The target was a DinI family protein from Pasteurellaceae.

Target sequence: MMQQSIDLALLKPQSIKEPQFLKAIAIVEEKLKQEYPNAIVRVRQSPSMSGLSVFGFGKNGRKEIEFFLENLFNDSYLFDEY

Starting nanobody, numbered sequentially along its chain: QVQLQESGGGLVQAGGSLRLSCAASGRTFSRLDIGWFRQAPGKEREFVTAIQAIKNFTNYADSVKGRFTISRDNAKNTAYLQMNSLKPEDTAVYYCAGRPPFEDIDSPEYAYWGQGTQVTVSS

Predicted starting complex, target first:
Amino acid sequence: MMQQSIDLALLKPQSIKEPQFLKAIAIVEEKLKQEYPNAIVRVRQSPSMSGLSVFGFGKNGRKEIEFFLENLFNDSYLFDEY
Amino acid sequence: QVQLQESGGGLVQAGGSLRLSCAASGRTFSRLDIGWFRQAPGKEREFVTAIQAIKNFTNYADSVKGRFTISRDNAKNTAYLQMNSLKPEDTAVYYCAGRPPFEDIDSPEYAYWGQGTQVTVSS
């Protein structure tokens, strides 16, 4: 049985302060764990560029995870800490 | 495959303004992160600014903060660099670059590059 994993690194935009960004990416991690409960999920801040590594999901798994993330980010509340 | 083409470069006096354009041919411009880089003669290419596909988040090099503004118009498949309060030190060839979001963590480079447009700021 292959272990599924998702490793996501996100670049902090200059418009968001670091404590707010860290809270937002913790929510991204939680949402990925809820959607993919059998996967080891890590979401972390990147110093330079965003990136994604996916393992164990088969042929279309990466594209499905990318689509999930795009929808999650387009649900605009994640980075709006008002 | 995406091709990028810069335009809008030229000669301008110090304190002046220029607006650069980066037109993309091909599809999916709205899903790219777009960056501007510059290279002065005899120097290494340096980061100027970028706009992410995600929420149009922006980042600027310290040397251009407050003077340069990046934006994008997805309907026109074009990114813009508005350069105000130009200094002779801004003289360089300016390159537009693109990358898909969520590239592999181990390969974090811009994949698509334009040919460059010259900006010359006279004192």

All structures and binding outcomes described here were computed rather than measured.

## Variant 1: P101S

Carrying P101S in CDR3, the binder was predicted to bind better than the starting nanobody, and it became the working design. Pro101 had made no lasting target contact, and Ser101 only grazed target Ser50. The gains appeared in CDR2, where Gln52 formed hydrogen bonds to target Ser50 and the Leu11 backbone, and binder Lys55 settled against target Phe73. Removing the rigid proline may have let the loops fit the surface better.

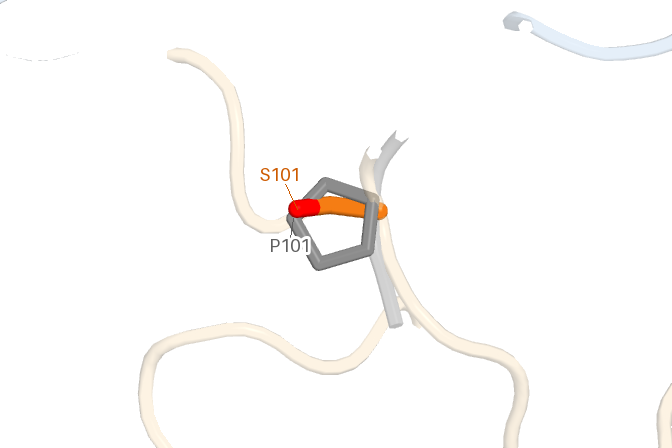
P101S is shown with the old side chain gray and the new one orange; target residues, blue in close-ups, are too distant to appear here. These views use one predicted model apiece and draw its polar contacts as dashes; only those that persist from model to model count as bonds in the text.

## Variant 2: K55I

What K55I did to predicted binding was weaken it greatly, so Lys55 stayed. This CDR2 lysine had rested against target Phe73, whereas the isoleucine variant could not be placed reliably on the target. A shorter, branched, uncharged side chain may have lacked the reach or polarity needed there.

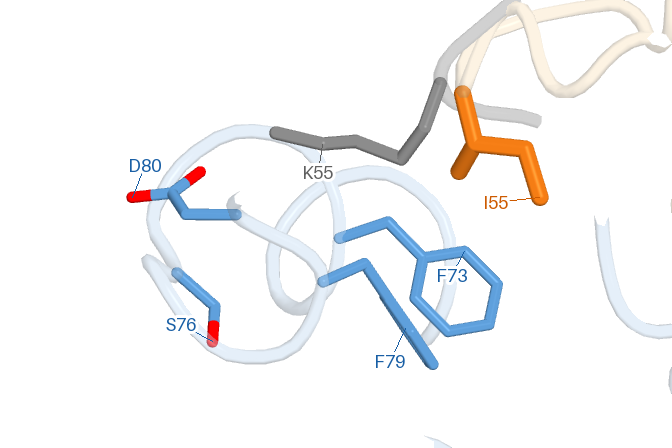
K55I is overlaid on the earlier design's pose, beside target Phe73, Ser76, Phe79 and Asp80.

## Variant 3: Q52L, K55G, I105V and P108G

Binding was modelled with Q52L and K55G in CDR2 and I105V and P108G in CDR3, and the result was a large loss relative to the working design. No dependable complex emerged. Leucine could not reproduce Gln52's side-chain hydrogen bonds, and glycine removed the side chain that had met target Phe73. Valine shortened Ile105, which had covered target Asp7, Ala9, Gly51 and Leu52, while binder Pro108 had only brushed target Met49. The four effects could not be separated, and none of the edits was kept.

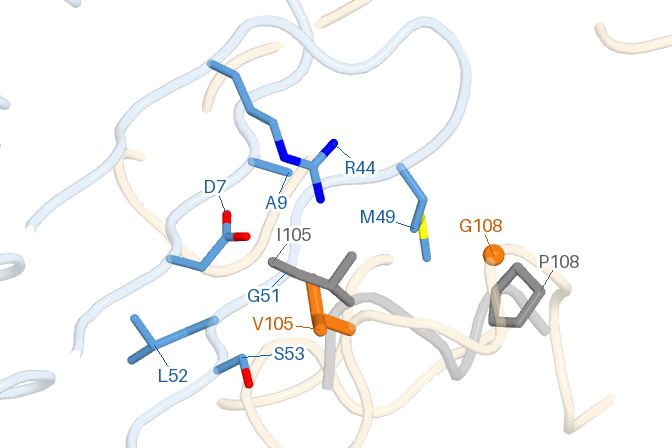
I105V and P108G appear with target Asp7, Ala9, Met49, Gly51 and Leu52.

## Variant 4: F102L

With F102L in CDR3, the binder was expected to bind better than the working design, and the edit was carried forward. Phe102 had lain against target Leu52, Glu66, Leu69 and Phe73. The smaller leucine met target Gly51 instead, while its backbone kept the hydrogen bond to target Arg62. Giving up that hydrophobic packing would ordinarily seem costly, so the contacts did not explain the gain.

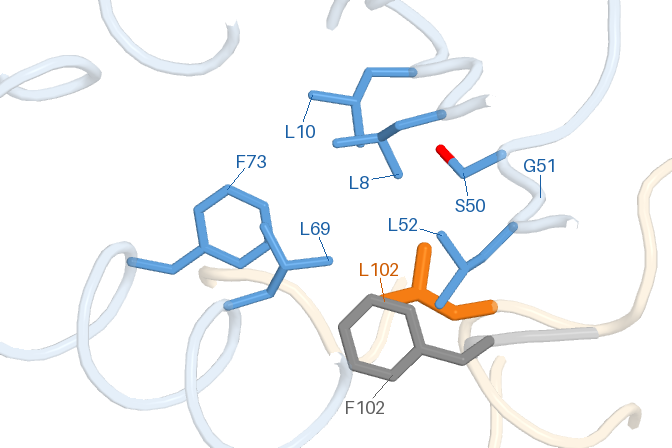
F102L is shown among target Ser50, Gly51, Leu52, Leu69 and Phe73.

## Variant 5: R31E, K55R, F57W and E109Y

What R31E, K55R, F57W and E109Y together did to computed binding was strengthen it, and all four entered the working design.

In CDR2, Lys55 had by now paired its contact on target Phe73 with a salt bridge to target Asp80. Arg55 kept the bridge, hydrogen-bonded to the Phe73 backbone and lay against target Phe79, as arginine's broad, hydrogen-donating end allows. Binder Phe57 had touched target Pro13 and Phe79, and the larger tryptophan also reached Ile16 and Phe21 in that hydrophobic patch.

In CDR1, R31E gave up a salt bridge to target Glu70 and made no stable contact in return. In CDR3, position 109 only skimmed target Met49 before and after. The CDR2 edits offered the likeliest explanation, although neither was tested alone.

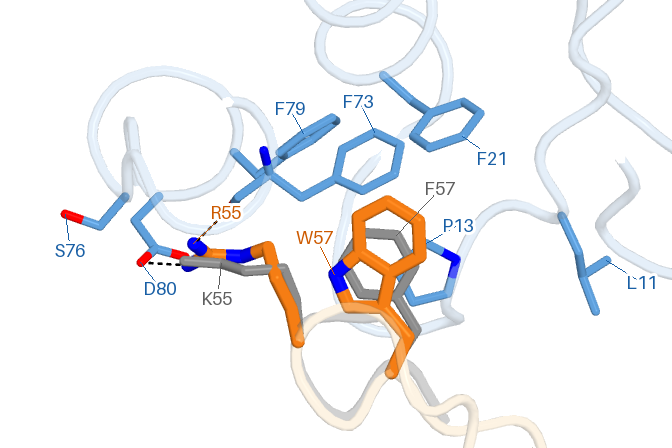
F57W and K55R appear with target Pro13, Phe21, Phe73, Phe79 and Asp80.

## Variant 6: R99P

Binding was examined for R99P in CDR3, and the prediction was a large loss, so Arg99 stayed. It had leaned on target Met49 and hydrogen-bonded to the target's Ser50 backbone. The proline variant found no convincing position on the target. Proline lacks both arginine's reach and its hydrogen-bond donors, and it may also have distorted the base of the loop.

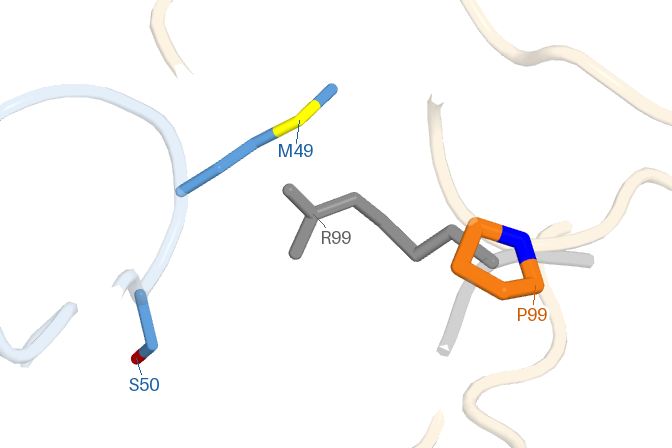
R99P is overlaid on the earlier design's pose, near target Met49 and Ser50.

## Variant 7: W57F, L102F, D104R and I105A

Carrying W57F, L102F, D104R and I105A, the binder was predicted to bind far worse than the working design, and the set was dropped. Its placement was uncertain. The first two edits restored starting residues. In CDR3, D104R reversed the charge of a residue hydrogen-bonded to target Ser53, and I105A removed most of the side chain covering target Asp7, Ala9, Gly51 and Leu52. A weaker hold on these strands was plausible, but no edit was isolated.

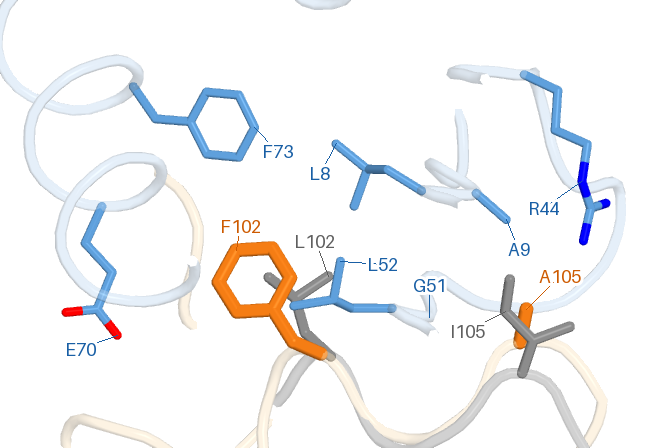
L102F and I105A are shown with target Leu8, Ala9, Gly51, Leu52 and Phe73.

## Variant 8: T58Q

What T58Q did to modelled binding was leave it about the same, so Thr58 remained. Both residues at this CDR2 position made a backbone-to-backbone hydrogen bond with target Gln14, which probably explained why the side chain mattered little. Binder framework residue Tyr60 gained packing against that glutamine without evident benefit.

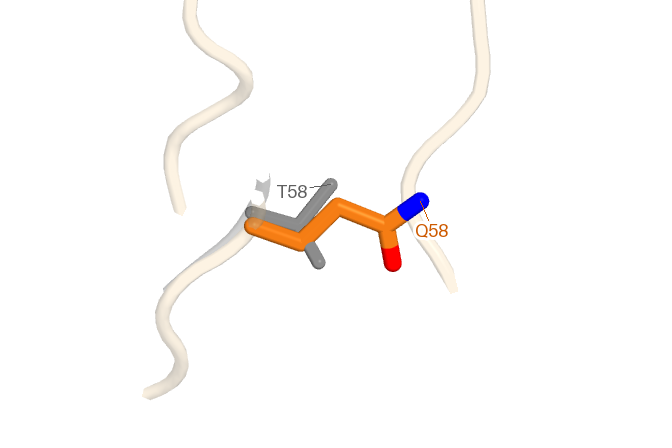
T58Q is shown with no target residue near enough to draw.

## Variant 9: W57F, N59S, L102Y and I105L

For W57F, N59S, L102Y and I105L together, the computed result was a steep loss of binding, and the working design stood. No reliable bound structure was obtained. In CDR2, the ring at 57 shrank, and serine shortened Asn59, which had touched target Leu11 and Gln14 and hydrogen-bonded to the Lys12 backbone. In CDR3, tyrosine added bulk where Leu102 had met target Ser50 and Gly51, and leucine shifted the branching at 105. Any of these changes could have contributed.

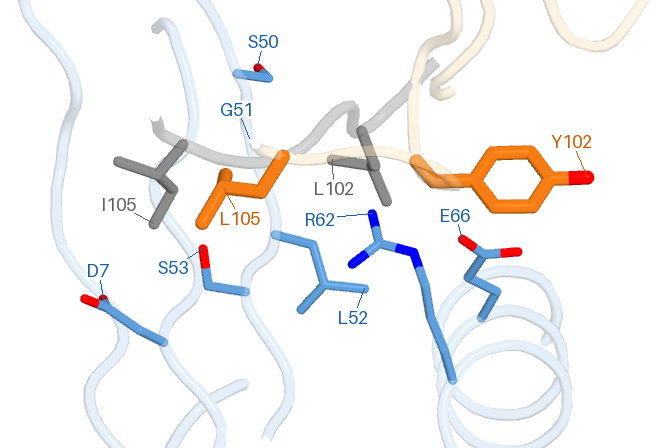
I105L and L102Y are overlaid on the earlier design's pose, with target Asp7, Ser50, Gly51, Leu52 and Arg62.

## Variant 10: W57I

Carrying W57I, the binder was expected to bind far worse than the working design, so Trp57 was retained. Its rings had spanned target Pro13, Ile16, Phe21 and Phe79, and with isoleucine the complex was poorly defined. Since phenylalanine had served in earlier designs, this patch seemed to need a broad aromatic surface rather than hydrophobicity alone.

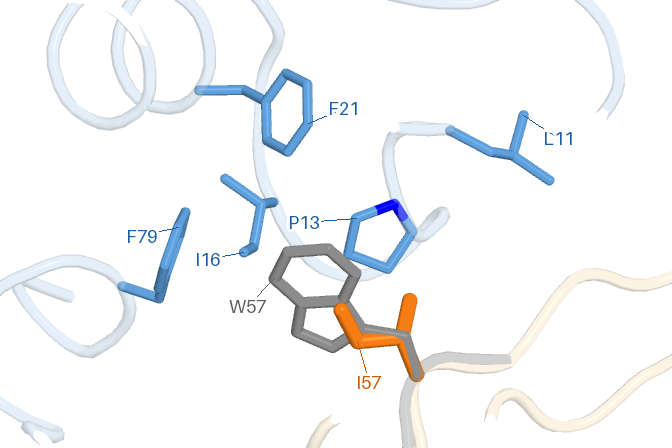
W57I is overlaid on the earlier design's pose, among target Pro13, Ile16, Phe21 and Phe79.

## Variant 11: N59D

The predicted effect of N59D was to weaken binding sharply, and it was discarded. Asn59 had sat against target Leu11 and Gln14 while hydrogen-bonding to the Lys12 backbone; the new contacts could not be trusted. Aspartate is nearly the same size, but it is charged and its side chain cannot donate a hydrogen bond. The target backbone there probably needed a donor.

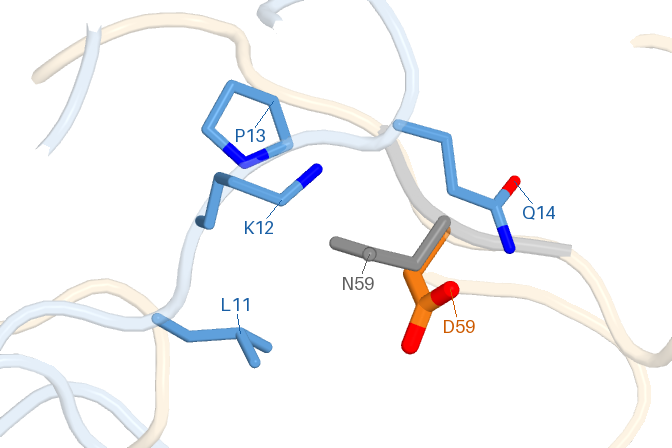
N59D is overlaid on the earlier design's pose, beside target Leu11, Lys12, Pro13 and Gln14.

## Variant 12: I54A

Binding was modelled for I54A in CDR2, and the result was a large loss, so Ile54 stayed. It had pressed against target Phe73, and the alanine variant had no well-defined bound arrangement. A lone methyl group was probably too small to maintain that hydrophobic contact.

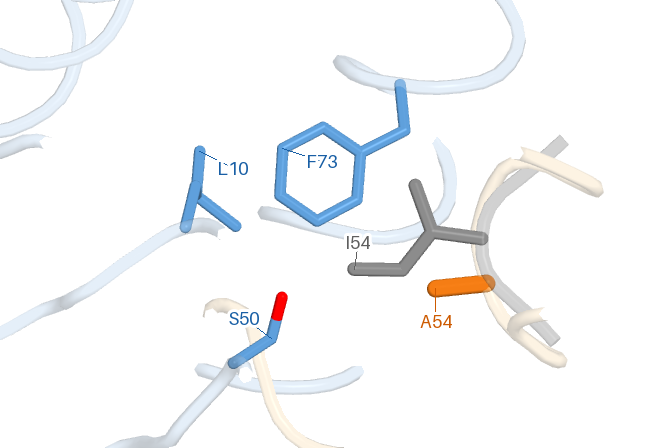
I54A is overlaid on the earlier design's pose, near target Leu10, Ser50 and Phe73.

## Variant 13: R55G, W57F, L102F and P108N

With R55G, W57F, L102F and P108N, the binder was predicted to bind far worse than the working design, and none was adopted. Its position on the target was unresolved. Glycine removed the side chain that had bridged to target Asp80, positions 57 and 102 reverted to phenylalanine, and asparagine replaced a proline that scarcely reached target Met49. The loss fitted the earlier sensitivity of position 55 without proving it responsible.

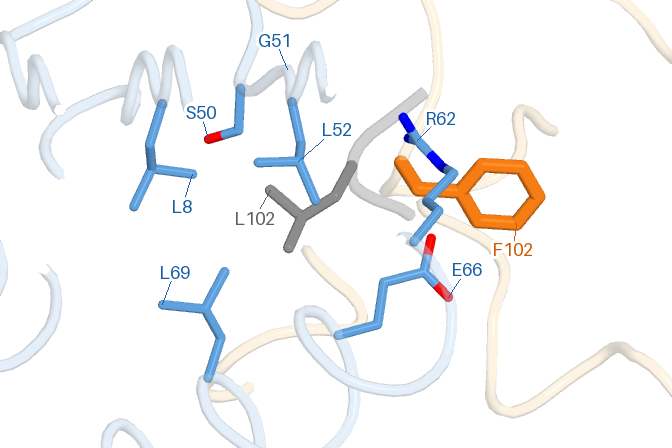
L102F is overlaid on the earlier design's pose, with target Ser50, Gly51, Leu52 and Arg62.

## Variant 14: T58R, N59D, R99E and D104R

What T58R, N59D, R99E and D104R did to computed binding was weaken it severely, leaving the working design unchanged. The original residues had hydrogen-bonded to target Gln14, Lys12, Ser50 and Ser53, respectively. Every edit altered charge, and no credible complex resulted. N59D had been damaging alone and might have sufficed, so little could be inferred about the others.

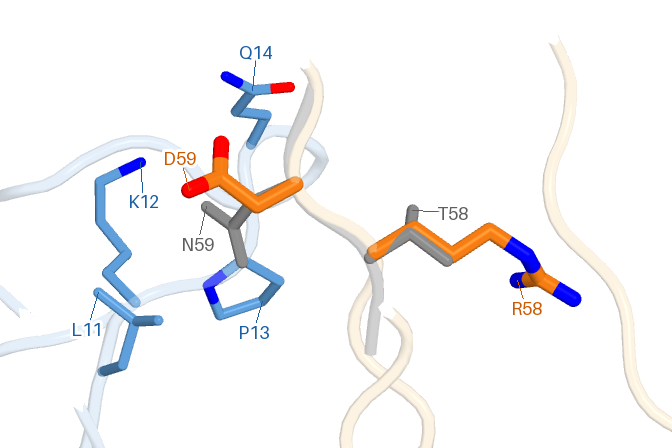
N59D and T58R are overlaid on the earlier design's pose, beside target Leu11, Lys12, Pro13 and Gln14.

## Variant 15: P108W

Binding was examined for P108W in CDR3, and the prediction was rough parity with the working design, so Pro108 stayed. Tryptophan lay against target Met49, which proline had only grazed. The extra contact may have added little because binder Arg99 and Tyr110 already covered that methionine.

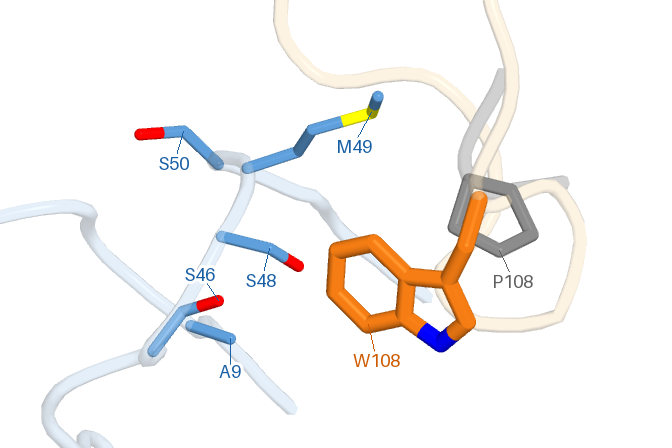
P108W appears with target Ala9, Ser46, Ser48, Met49 and Ser50.

## Variant 16: T58V

Carrying T58V, the binder was expected to bind much like the working design, and the edit was not kept. Valine lacked threonine's hydroxyl but preserved the backbone hydrogen bond with target Gln14. As with T58Q, this position appeared to contribute through its main chain.

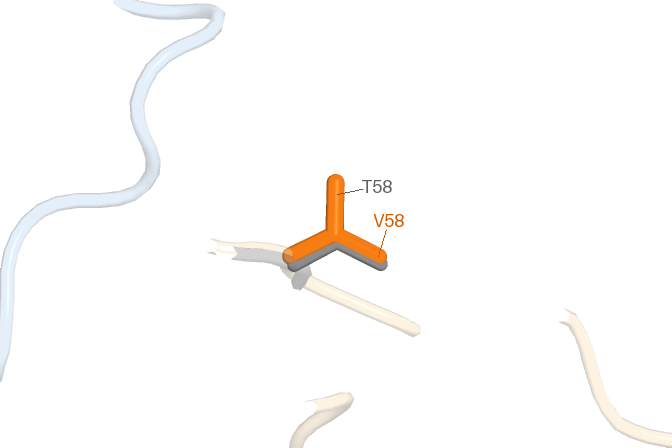
T58V is shown with no target residue within drawing distance.

## Variant 17: R55G, T58V, L102Y and Y110I

The modelled effect of R55G, T58V, L102Y and Y110I was to weaken binding greatly, and the set was rejected. The variant could not be positioned with confidence. It lacked the arginine that had paired with target Asp80, carried a bulkier residue at 102, and lost the CDR3 tyrosine that had rested on target Met49. T58V had been neutral alone, so the cause more likely lay among the other three.

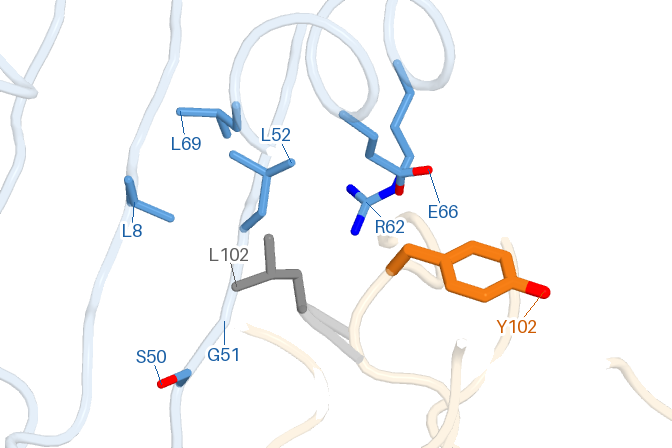
L102Y is overlaid on the earlier design's pose, among target Ser50, Gly51, Leu52 and Arg62.

## The final design and the target's preferences

The best design was variant 5, carrying R31E, K55R, F57W, P101S, F102L and E109Y. It was predicted to bind far better than the starting nanobody, with a confidently modelled interface.

Final sequence: QVQLQESGGGLVQAGGSLRLSCAASGRTFSELDIGWFRQAPGKEREFVTAIQAIRNWTNYADSVKGRFTISRDNAKNTAYLQMNSLKPEDTAVYYCAGRPSLEDIDSPYYAYWGQGTQVTVSS

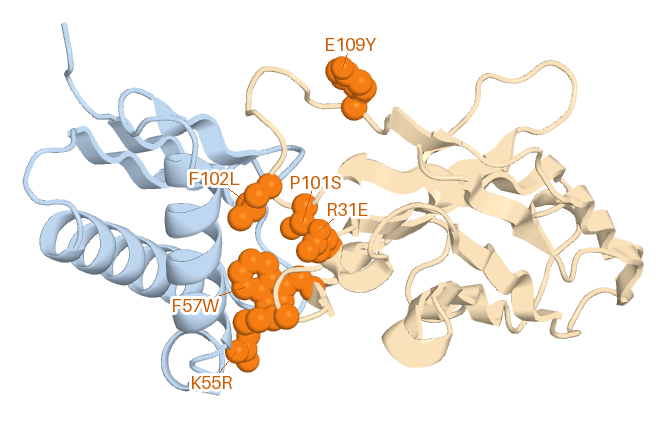
The final complex shows the target in pale blue and the binder in pale orange, with side chains changed from the start as orange spheres.

In the binder's CDR2, the predictions favored a substantial hydrophobic side chain at 54 against target Phe73, and a long, positively charged one at 55 near target Phe73, Phe79 and Asp80. They favored an aromatic at 57, with tryptophan covering the target's Pro13, Ile16, Phe21 and Phe79 patch, and a neutral hydrogen-bond donor at 59 for the target's Lys12 backbone.

In CDR3, they favored arginine at 99 beside target Met49 and Ser50, serine over proline at 101, and leucine over phenylalanine at 102. Binder Gln52 and Asp104 supplied hydrogen bonds, and Ile105 and Tyr110 supplied packing, but these were edited only in groups, so their individual importance remained uncertain. Positions 58 and 108 tolerated the single edits tried without gaining from them.

The changes to avoid, by these predictions, were trimming binder position 54 to alanine, placing isoleucine at 55 or 57, introducing aspartate at 59, and putting proline at 99.